Engineer: The target is a cytosolic fatty-acid binding domain protein, with this sequence: MEPFLGSWQLETSENFDNVLKELGVGFLTRQVYRISKPTFTVSRLEGCKYKMRSESTFKTTEFEFKLGEEFEEETPDGRTVKSTITIKGGTLKQVQVGEKTTYIDRVVEGNQLKTVSHLHPNFHHPPAFSCLQTPFFISVQVVQVGDVVSTRIYVKI

The starting design is a 63-residue minibinder: SRREVMMDVFLRVLRIGRYVNAGDARSAAESFELLRAFFKENRVTEPKAVDLFRRVEAVVRAQ

Co-folded model of the target and the binder:
């Protein structure tokens, strides 16, 4: 868990609208989420527990968990799901079981300038600040629902 | 503050979205007019908010 602890700011989000659409999220709700750039925070609690908190301009969600133990959460998009979080080979893996199953993988990378350039597929039009000024650590989040996959990049703050 | 204005814009759009999803075109249209009044009264000019307003308008008109 140690590499994942701290606060992370969403920098880029590829294809997340299609993930939300696959999950049944309505168009206007997707537009609000599309322009939101949440901060998420991972904290260590007592008793081998952890907390994840997601904060945006309009919504804050949080949950506590132990690795390997199922818990219930309300997703930022308003679904109630049963989740299990594990670590395997340096990857933080979350499975959300509801009407549809969502797989979420998180990996932390320390080579920030090189990793950001590699993970930014449209280098032709990068915002100068997001490509050249990215801090030392990123978190790569891969979200999958069925055949739909989204890649989201967070930067440690 | 402008952060509070943006929060209110987002909450109003989410409410309109719920009416649209429920097929309640009348409530969606009424809530959109409240959003329009809010934009005028608070001089909302933020590019993200203006873009969002136009998208909401298009959806409500298609109802």
């Amino acid at each position: 868990m140690e590499p994942f602890l701290g606060s992370w700011q969403l920098e880029t989000s590829e294809n997340f609208d299609n993930v939300l659409k696959e999950l049944g999220v309505g168009f206007l709700t997707r537009q609000v989420y599309r322009i939101s750039k949440p901060t998420f925070t991972v904290s260590r609690l007592e008793g081998c527990k952890y907390k994840m908190r997601s904060e945006s301009t309009f919504k804050t969600t949080e949950f506590e968990f132990k690795l390997g133990e199922e818990f219930e959460e309300e997703t930022p998009d308003g679904r109630t799901v049963k989740s299990t979080i594990t670590i395997k080979g340096g990857t933080l893996k979350q499975v959300q079981v509801g009407e549809k199953t969502t797989y979420i993988d998180r990996v932390v990378e320390g080579n920030q300038l090189k990793t950001v350039s590699h993970l930014h597929p449209n280098f032709h039009h990068p915002p100068a600040f997001s490509c050249l000024q990215t801090p030392f650590f990123i978190s790569v989040q891969v979200v999958q629902v069925g055949d739909v996959v989204s890649t989201r990049i967070y930067v440690k703050i | 503050s402008r952060r509070e204005v943006m929060m209110d814009v987002f909450l109003r759009v989410l409410r309109i979205g719920r009416y649209v999803n429920a097929g309640d075109a009348r409530s969606a249209a009424e809530s959109f007019e409240l959003l329009r009044a809010f934009f005028k009264e608070n001089r909302v000019t933020e590019p993200k908010a203006v873009d969002l307003f136009r998208r909401v308008e298009a959806v409500v008109r298609a109802q």

Where do they meet?

Analyst: On a largely nonpolar target patch: helical residues F27, L28, T29, Q31, V32, R34 and I35, with G26, S56, T57 and F58 in loops. The binder presents its first and third helices. Every structure and binding outcome here is computed, not measured.

Engineer: Take F to Y at binder position 10. F10, in helix 1, rests against the target's V32, I35, T57 and F58. Does this mutant at least equal the starting design?

Analyst: Yes, it is predicted to match it. Y10 keeps those partners, suggesting there is room for a hydroxyl. Binder K48 gains a hydrogen bond to the backbone of target I35, and binder L52 reaches I35 too. A tie leaves the parent sequence, the best design so far, unchanged.

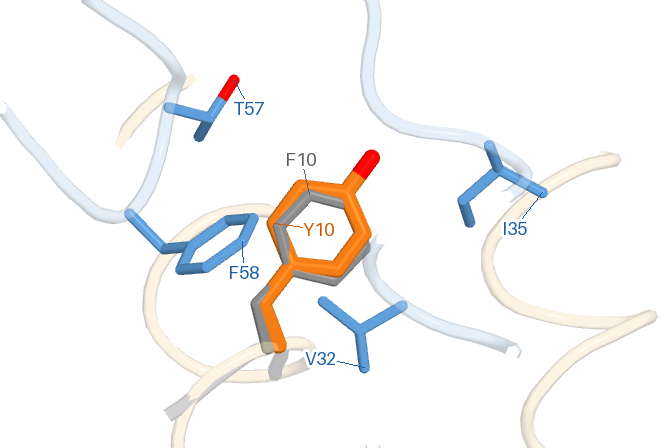
F to Y at position 10 beside V32, I35, T57 and F58, with the old side chain gray, the new one orange and target residues blue. Throughout, dashed lines are the polar contacts of just the one model drawn; the discussion ignores those that don't recur across predictions.

Engineer: Is E to A at position 4 likely to make the binder stickier? E4, in helix 1, has no lasting target contact.

Analyst: Yes, likely stickier, and this becomes the parent sequence. A4 makes no lasting contact either, so the interface doesn't explain the gain. Alanine may help by favoring the helix.

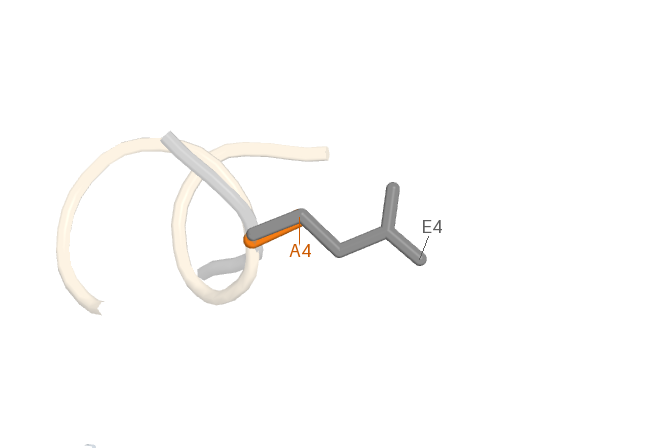
E to A at position 4, with no target residue near enough to draw.

Engineer: L14, in helix 1, lies against the target's T29, V32 and F58. Does L to S at position 14 lose affinity?

Analyst: Yes, predicted affinity drops sharply, and no reliable bound arrangement emerges. Small, polar serine probably cannot fill the greasy space that leucine occupies.

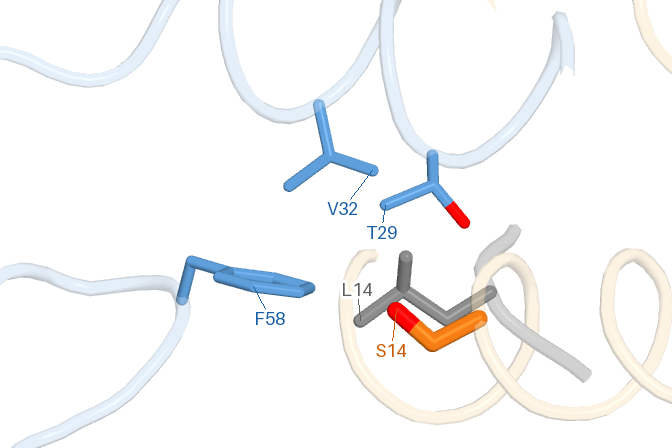
L to S at position 14, with target T29, V32 and F58.

Engineer: Is F to V at position 10 an upgrade? It replaces the ring touching target V32, I35, T57 and F58.

Analyst: No, it's a large predicted downgrade, with no trustworthy placement of the binder. Valine is nonpolar but short and branched near the backbone, so it probably cannot span those residues as either ring does.

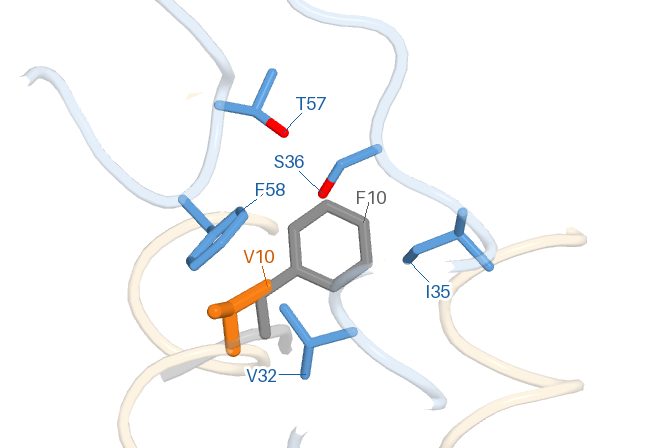
F to V at position 10, with target V32, I35, S36, T57 and F58.

Engineer: In helix 3, take K to Y at position 48 with R to E at position 55. K48 touches target I35. R55 lies against target Q31 and hydrogen-bonds to it, near the like-charged R34. Should I expect binding to stay intact or change?

Analyst: Expect a change, much for the worse, and the docking becomes uncertain. Glutamate might seem a good partner for R34, but losing arginine's hold on Q31 could cost more, or tyrosine may fit poorly. The two effects can't be separated.

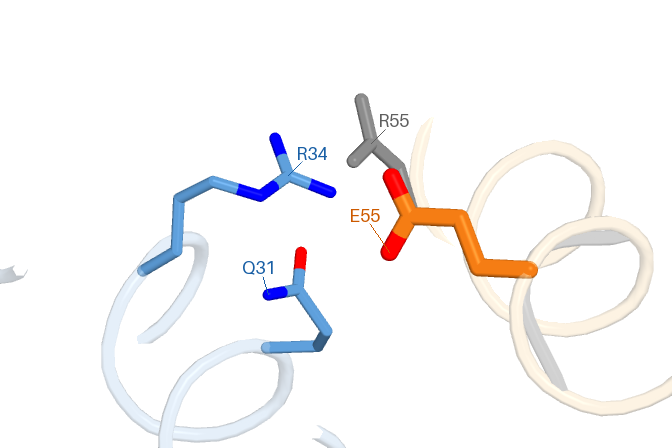
R to E at position 55, overlaid on the earlier design's pose, with target Q31 and R34.

Engineer: M7, in helix 1, touches target T57. Does M to L at position 7 keep up with the parent sequence?

Analyst: No, it falls short in the prediction. L7 touches both T57 and F58, so an added contact is no guarantee of improvement. A flexible, unbranched chain may sit better beside this loop.

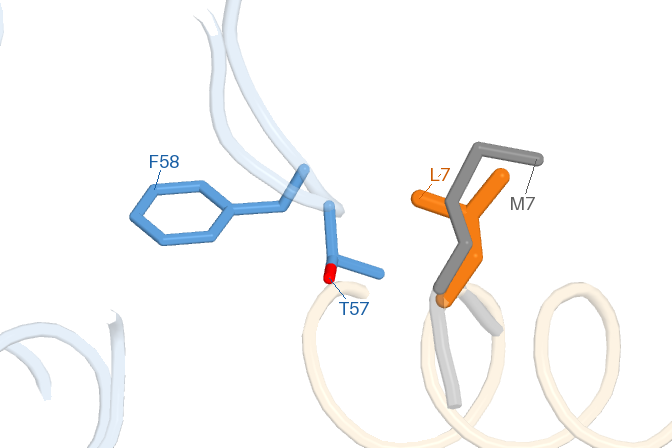
M to L at position 7, with target T57 and F58.

Engineer: V56, in helix 3, sits against target L28. Would V to E at position 56 make the binder stickier?

Analyst: No, likely far less sticky, with no convincing complex. The mutation probably forces a charge against leucine, where it would lose water and find no polar partner.

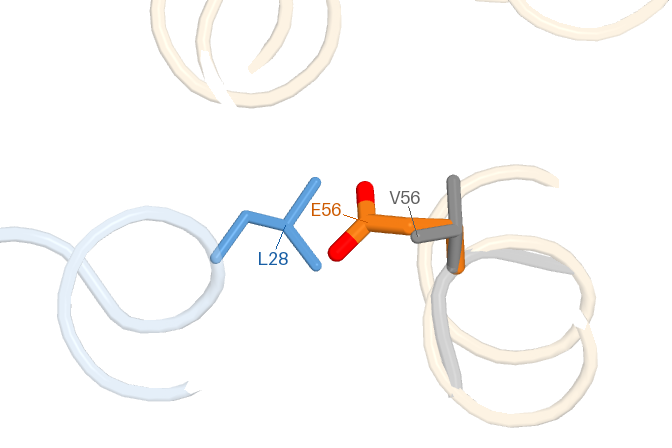
V to E at position 56, overlaid on the earlier design's pose, with target L28.

Engineer: Consider F to L at position 10 with R to P at position 55. F10 covers target V32, I35, T57 and F58, and R55 bonds to Q31. Is affinity lost?

Analyst: Yes, the predicted loss is large, and the binder finds no dependable position. Proline probably disrupts helix 3 and cannot supply arginine's hydrogen bond. Leucine may also fit poorly, but this mutant doesn't isolate it.

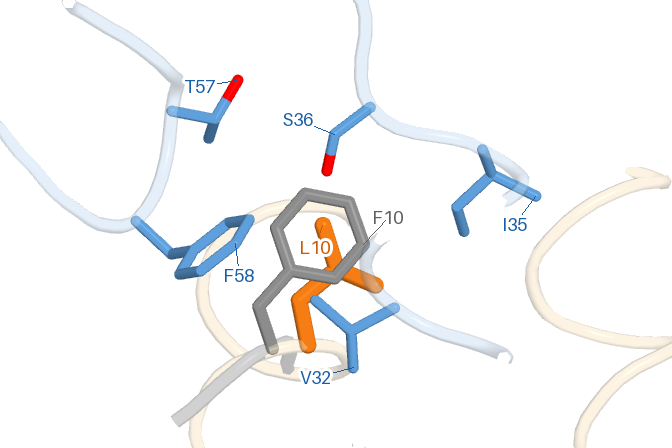
F to L at position 10, with target V32, I35, S36, T57 and F58.

Engineer: N21, in helix 1, only grazes target G26. Is N to D at position 21 an upgrade?

Analyst: Yes, it's a predicted upgrade, and the parent sequence now carries A4 and D21. The aspartate brushes G26 and F27, too lightly to explain much. Its negative charge may suit the start of the target helix there.

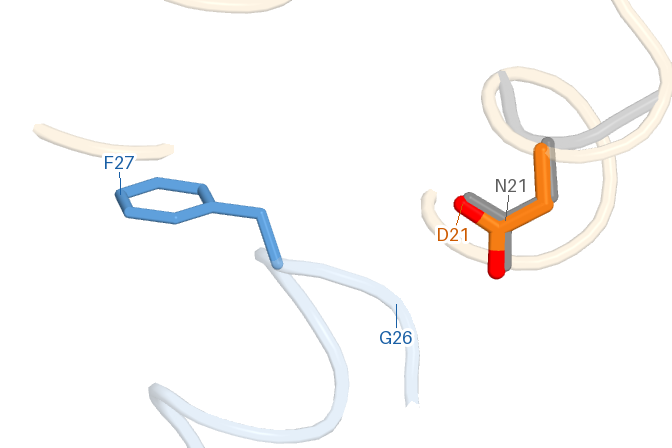
N to D at position 21, with target G26 and F27.

Engineer: V59, in helix 3, meets target F27 and L28. Should I expect V to F at position 59 to change binding?

Analyst: No, expect it to stay about intact, so V59 remains. The ring keeps both partners, while binder K48 loses target I35 and binder R55 stops nestling against Q31. There seems to be space for bulk, but no net reward.

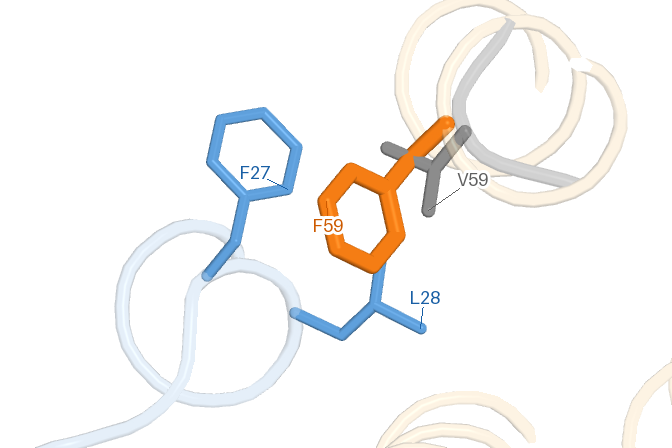
V to F at position 59, with target F27 and L28.

Engineer: Take M to R at position 7 with F to M at position 10. M7 touches target T57, and F10 touches V32, I35, T57 and F58. Does this mutant clear the bar set by the parent sequence?

Analyst: Yes, it is predicted to surpass it, and both mutations carry forward. Each new residue keeps its predecessor's partners. Binder L52 gains target V32, while binder I16 loses L28. Methionine may mold to the patch, and arginine can lay its stem on T57 with its charge in water, but neither earns the credit alone.

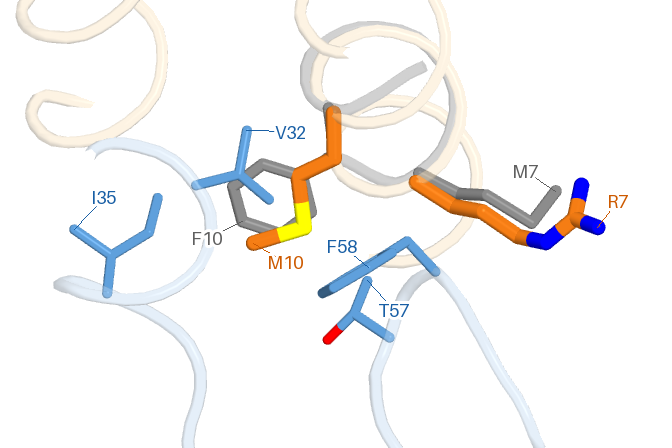
F to M at position 10 and M to R at position 7, with target V32, I35, T57 and F58.

Engineer: What about R to F at position 7 with L to R at position 11? In helix 1, R7 touches target T57 and L11 touches F58. Is that stickier?

Analyst: No, likely less sticky. F7 reaches T57 and F58, and binder I16 regains target L28, but R11 makes no stable contact. Losing leucine's cover of F58 is a plausible cause, though the ring at position 7 may share the blame.

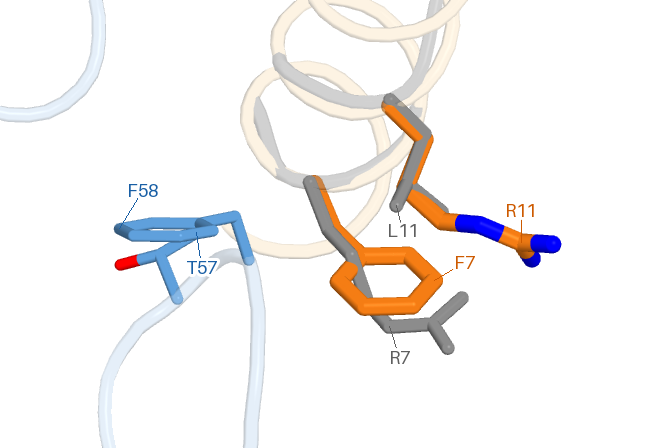
R to F at position 7 and L to R at position 11, with target T57 and F58.

Engineer: Now L to Q at position 14 with L to I at position 52. L14 meets target T29, V32 and F58, and L52, in helix 3, meets Q31, V32 and I35. Does affinity suffer?

Analyst: Yes, predicted affinity falls steeply. Q14 keeps only F58 and I52 only I35, so both let go of V32. That fits the serine result, suggesting position 14 needs a nonpolar side chain, but either mutation could be responsible.

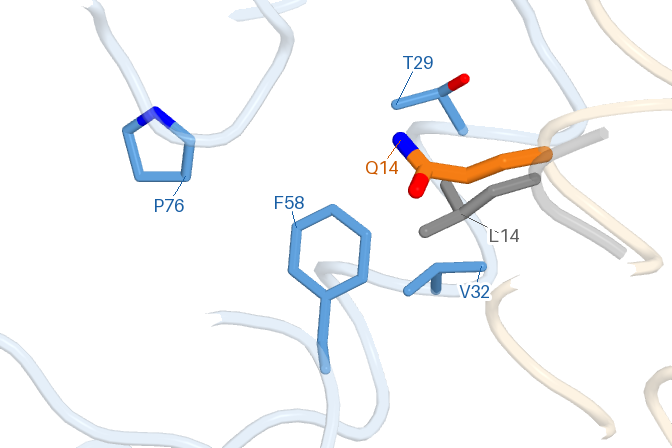
L to Q at position 14, with target T29, V32, F58 and P76.

Engineer: Is V to I at position 59 an upgrade? V59 still touches target F27 and L28.

Analyst: No, it's a sideways move in the prediction, and valine stays. I59 keeps both partners, and binder I16 picks up L28. As with phenylalanine, extra nonpolar bulk appears tolerated but unnecessary.

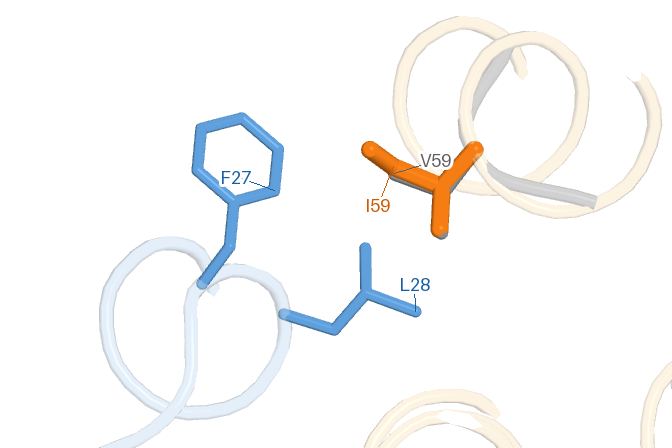
V to I at position 59, with target F27 and L28.

Engineer: K48 leans on target I35. Should I expect K to I at position 48 to alter binding?

Analyst: No, expect it to remain about the same, so lysine stays. I48 still touches I35. Binder R7 gains target F58 and binder I16 gains L28, while binder L52 loses V32 and I35. Those shifts may offset each other.

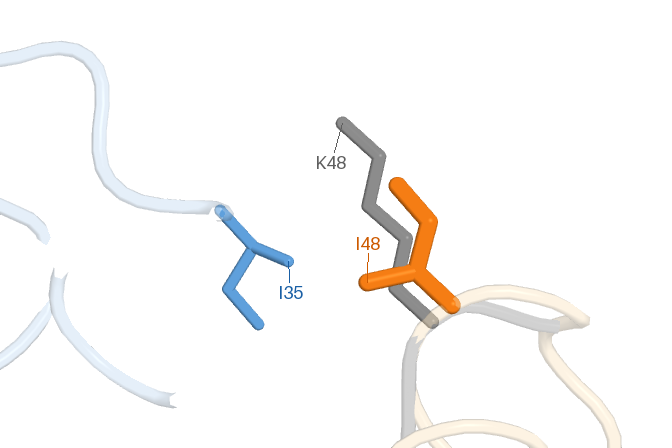
K to I at position 48, with target I35.

Engineer: And K to M at position 48, replacing the same lysine against target I35? Is that at least as good as the parent sequence?

Analyst: Yes, a predicted match, so it isn't adopted. M48 keeps I35, while binder L52 loses target V32. Lysine, isoleucine and methionine all serve, suggesting that I35 needs nonpolar contact here and the charge is dispensable.

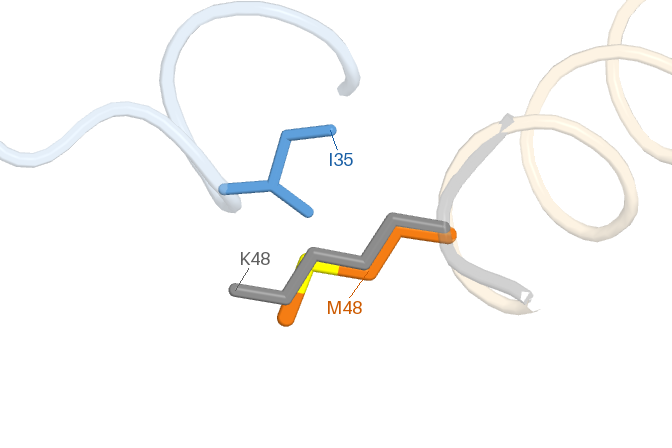
K to M at position 48, with target I35.

Engineer: Take L to I at position 52 with V to I at position 56. L52 touches target Q31, V32 and I35, and V56 touches L28. Does that make the binder stickier?

Analyst: No, likely much less sticky. I56 keeps L28, but I52 loses V32, and binder R55 loses its hydrogen bond to Q31. Both mutants containing I52 fare badly, which casts suspicion on its branching near the backbone, though neither tests it alone.

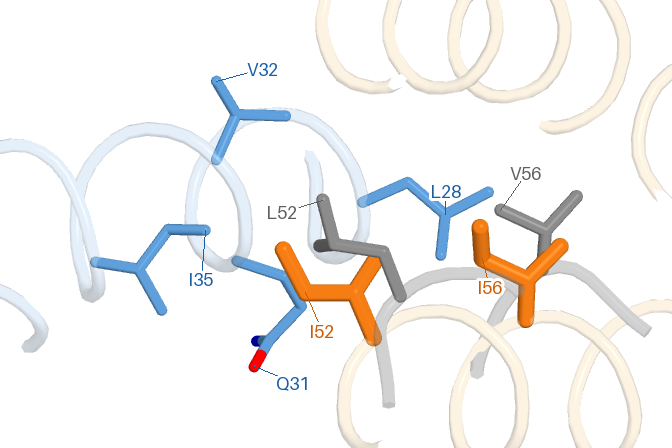
L to I at position 52 and V to I at position 56, with target L28, Q31, V32 and I35.

Engineer: R3, in helix 1, rests on target T57. Does R to L at position 3 lose affinity?

Analyst: No, predicted affinity is about preserved, and the parent sequence stands. L3 only skims T57, so this peripheral contact probably contributes little.

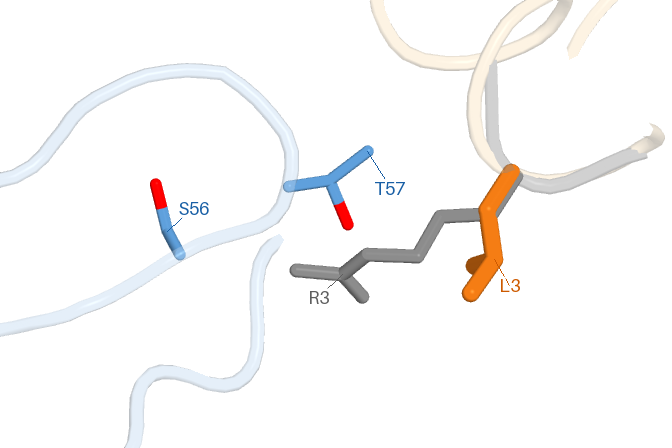
R to L at position 3, with target S56 and T57.

Engineer: Which design comes out best overall?

Analyst: The one with E to A at position 4, M to R at position 7, F to M at position 10 and N to D at position 21. It is predicted to bind far better than the start, with a confidently modelled interface: SRRAVMRDVMLRVLRIGRYVDAGDARSAAESFELLRAFFKENRVTEPKAVDLFRRVEAVVRAQ

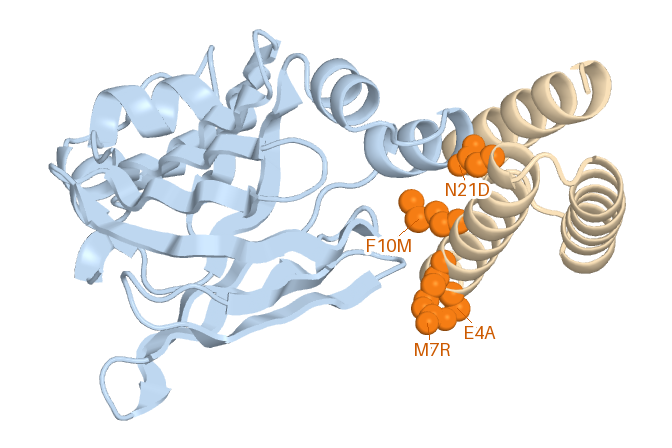
The final complex, with the target pale blue, the binder pale orange and side chains that differ from the start as orange spheres.

Engineer: What does this target want from a binder?

Analyst: The predictions favor well-fitted nonpolar cover of target L28, V32, I35 and F58. On binder helix 1, that means a long or aromatic residue at position 10 and leucine at 14, supported by L11 and V13. The best design pairs M10 with R7 beside target T57, and has A4 and D21 outside the main contacts.

On helix 3, they favor keeping L52 across target Q31, V32 and I35, V56 against L28, and R55 bonded to Q31, although 52 and 55 change only in double mutants. Positions 3, 48 and 59 accept the nonpolar replacements tried singly, without gain.

They argue against valine at 10, polar residues at 14 and a negative charge at 56, and less certainly against isoleucine at 52 and proline in helix 3. Added bulk or extra contacts alone do not reliably improve predicted binding.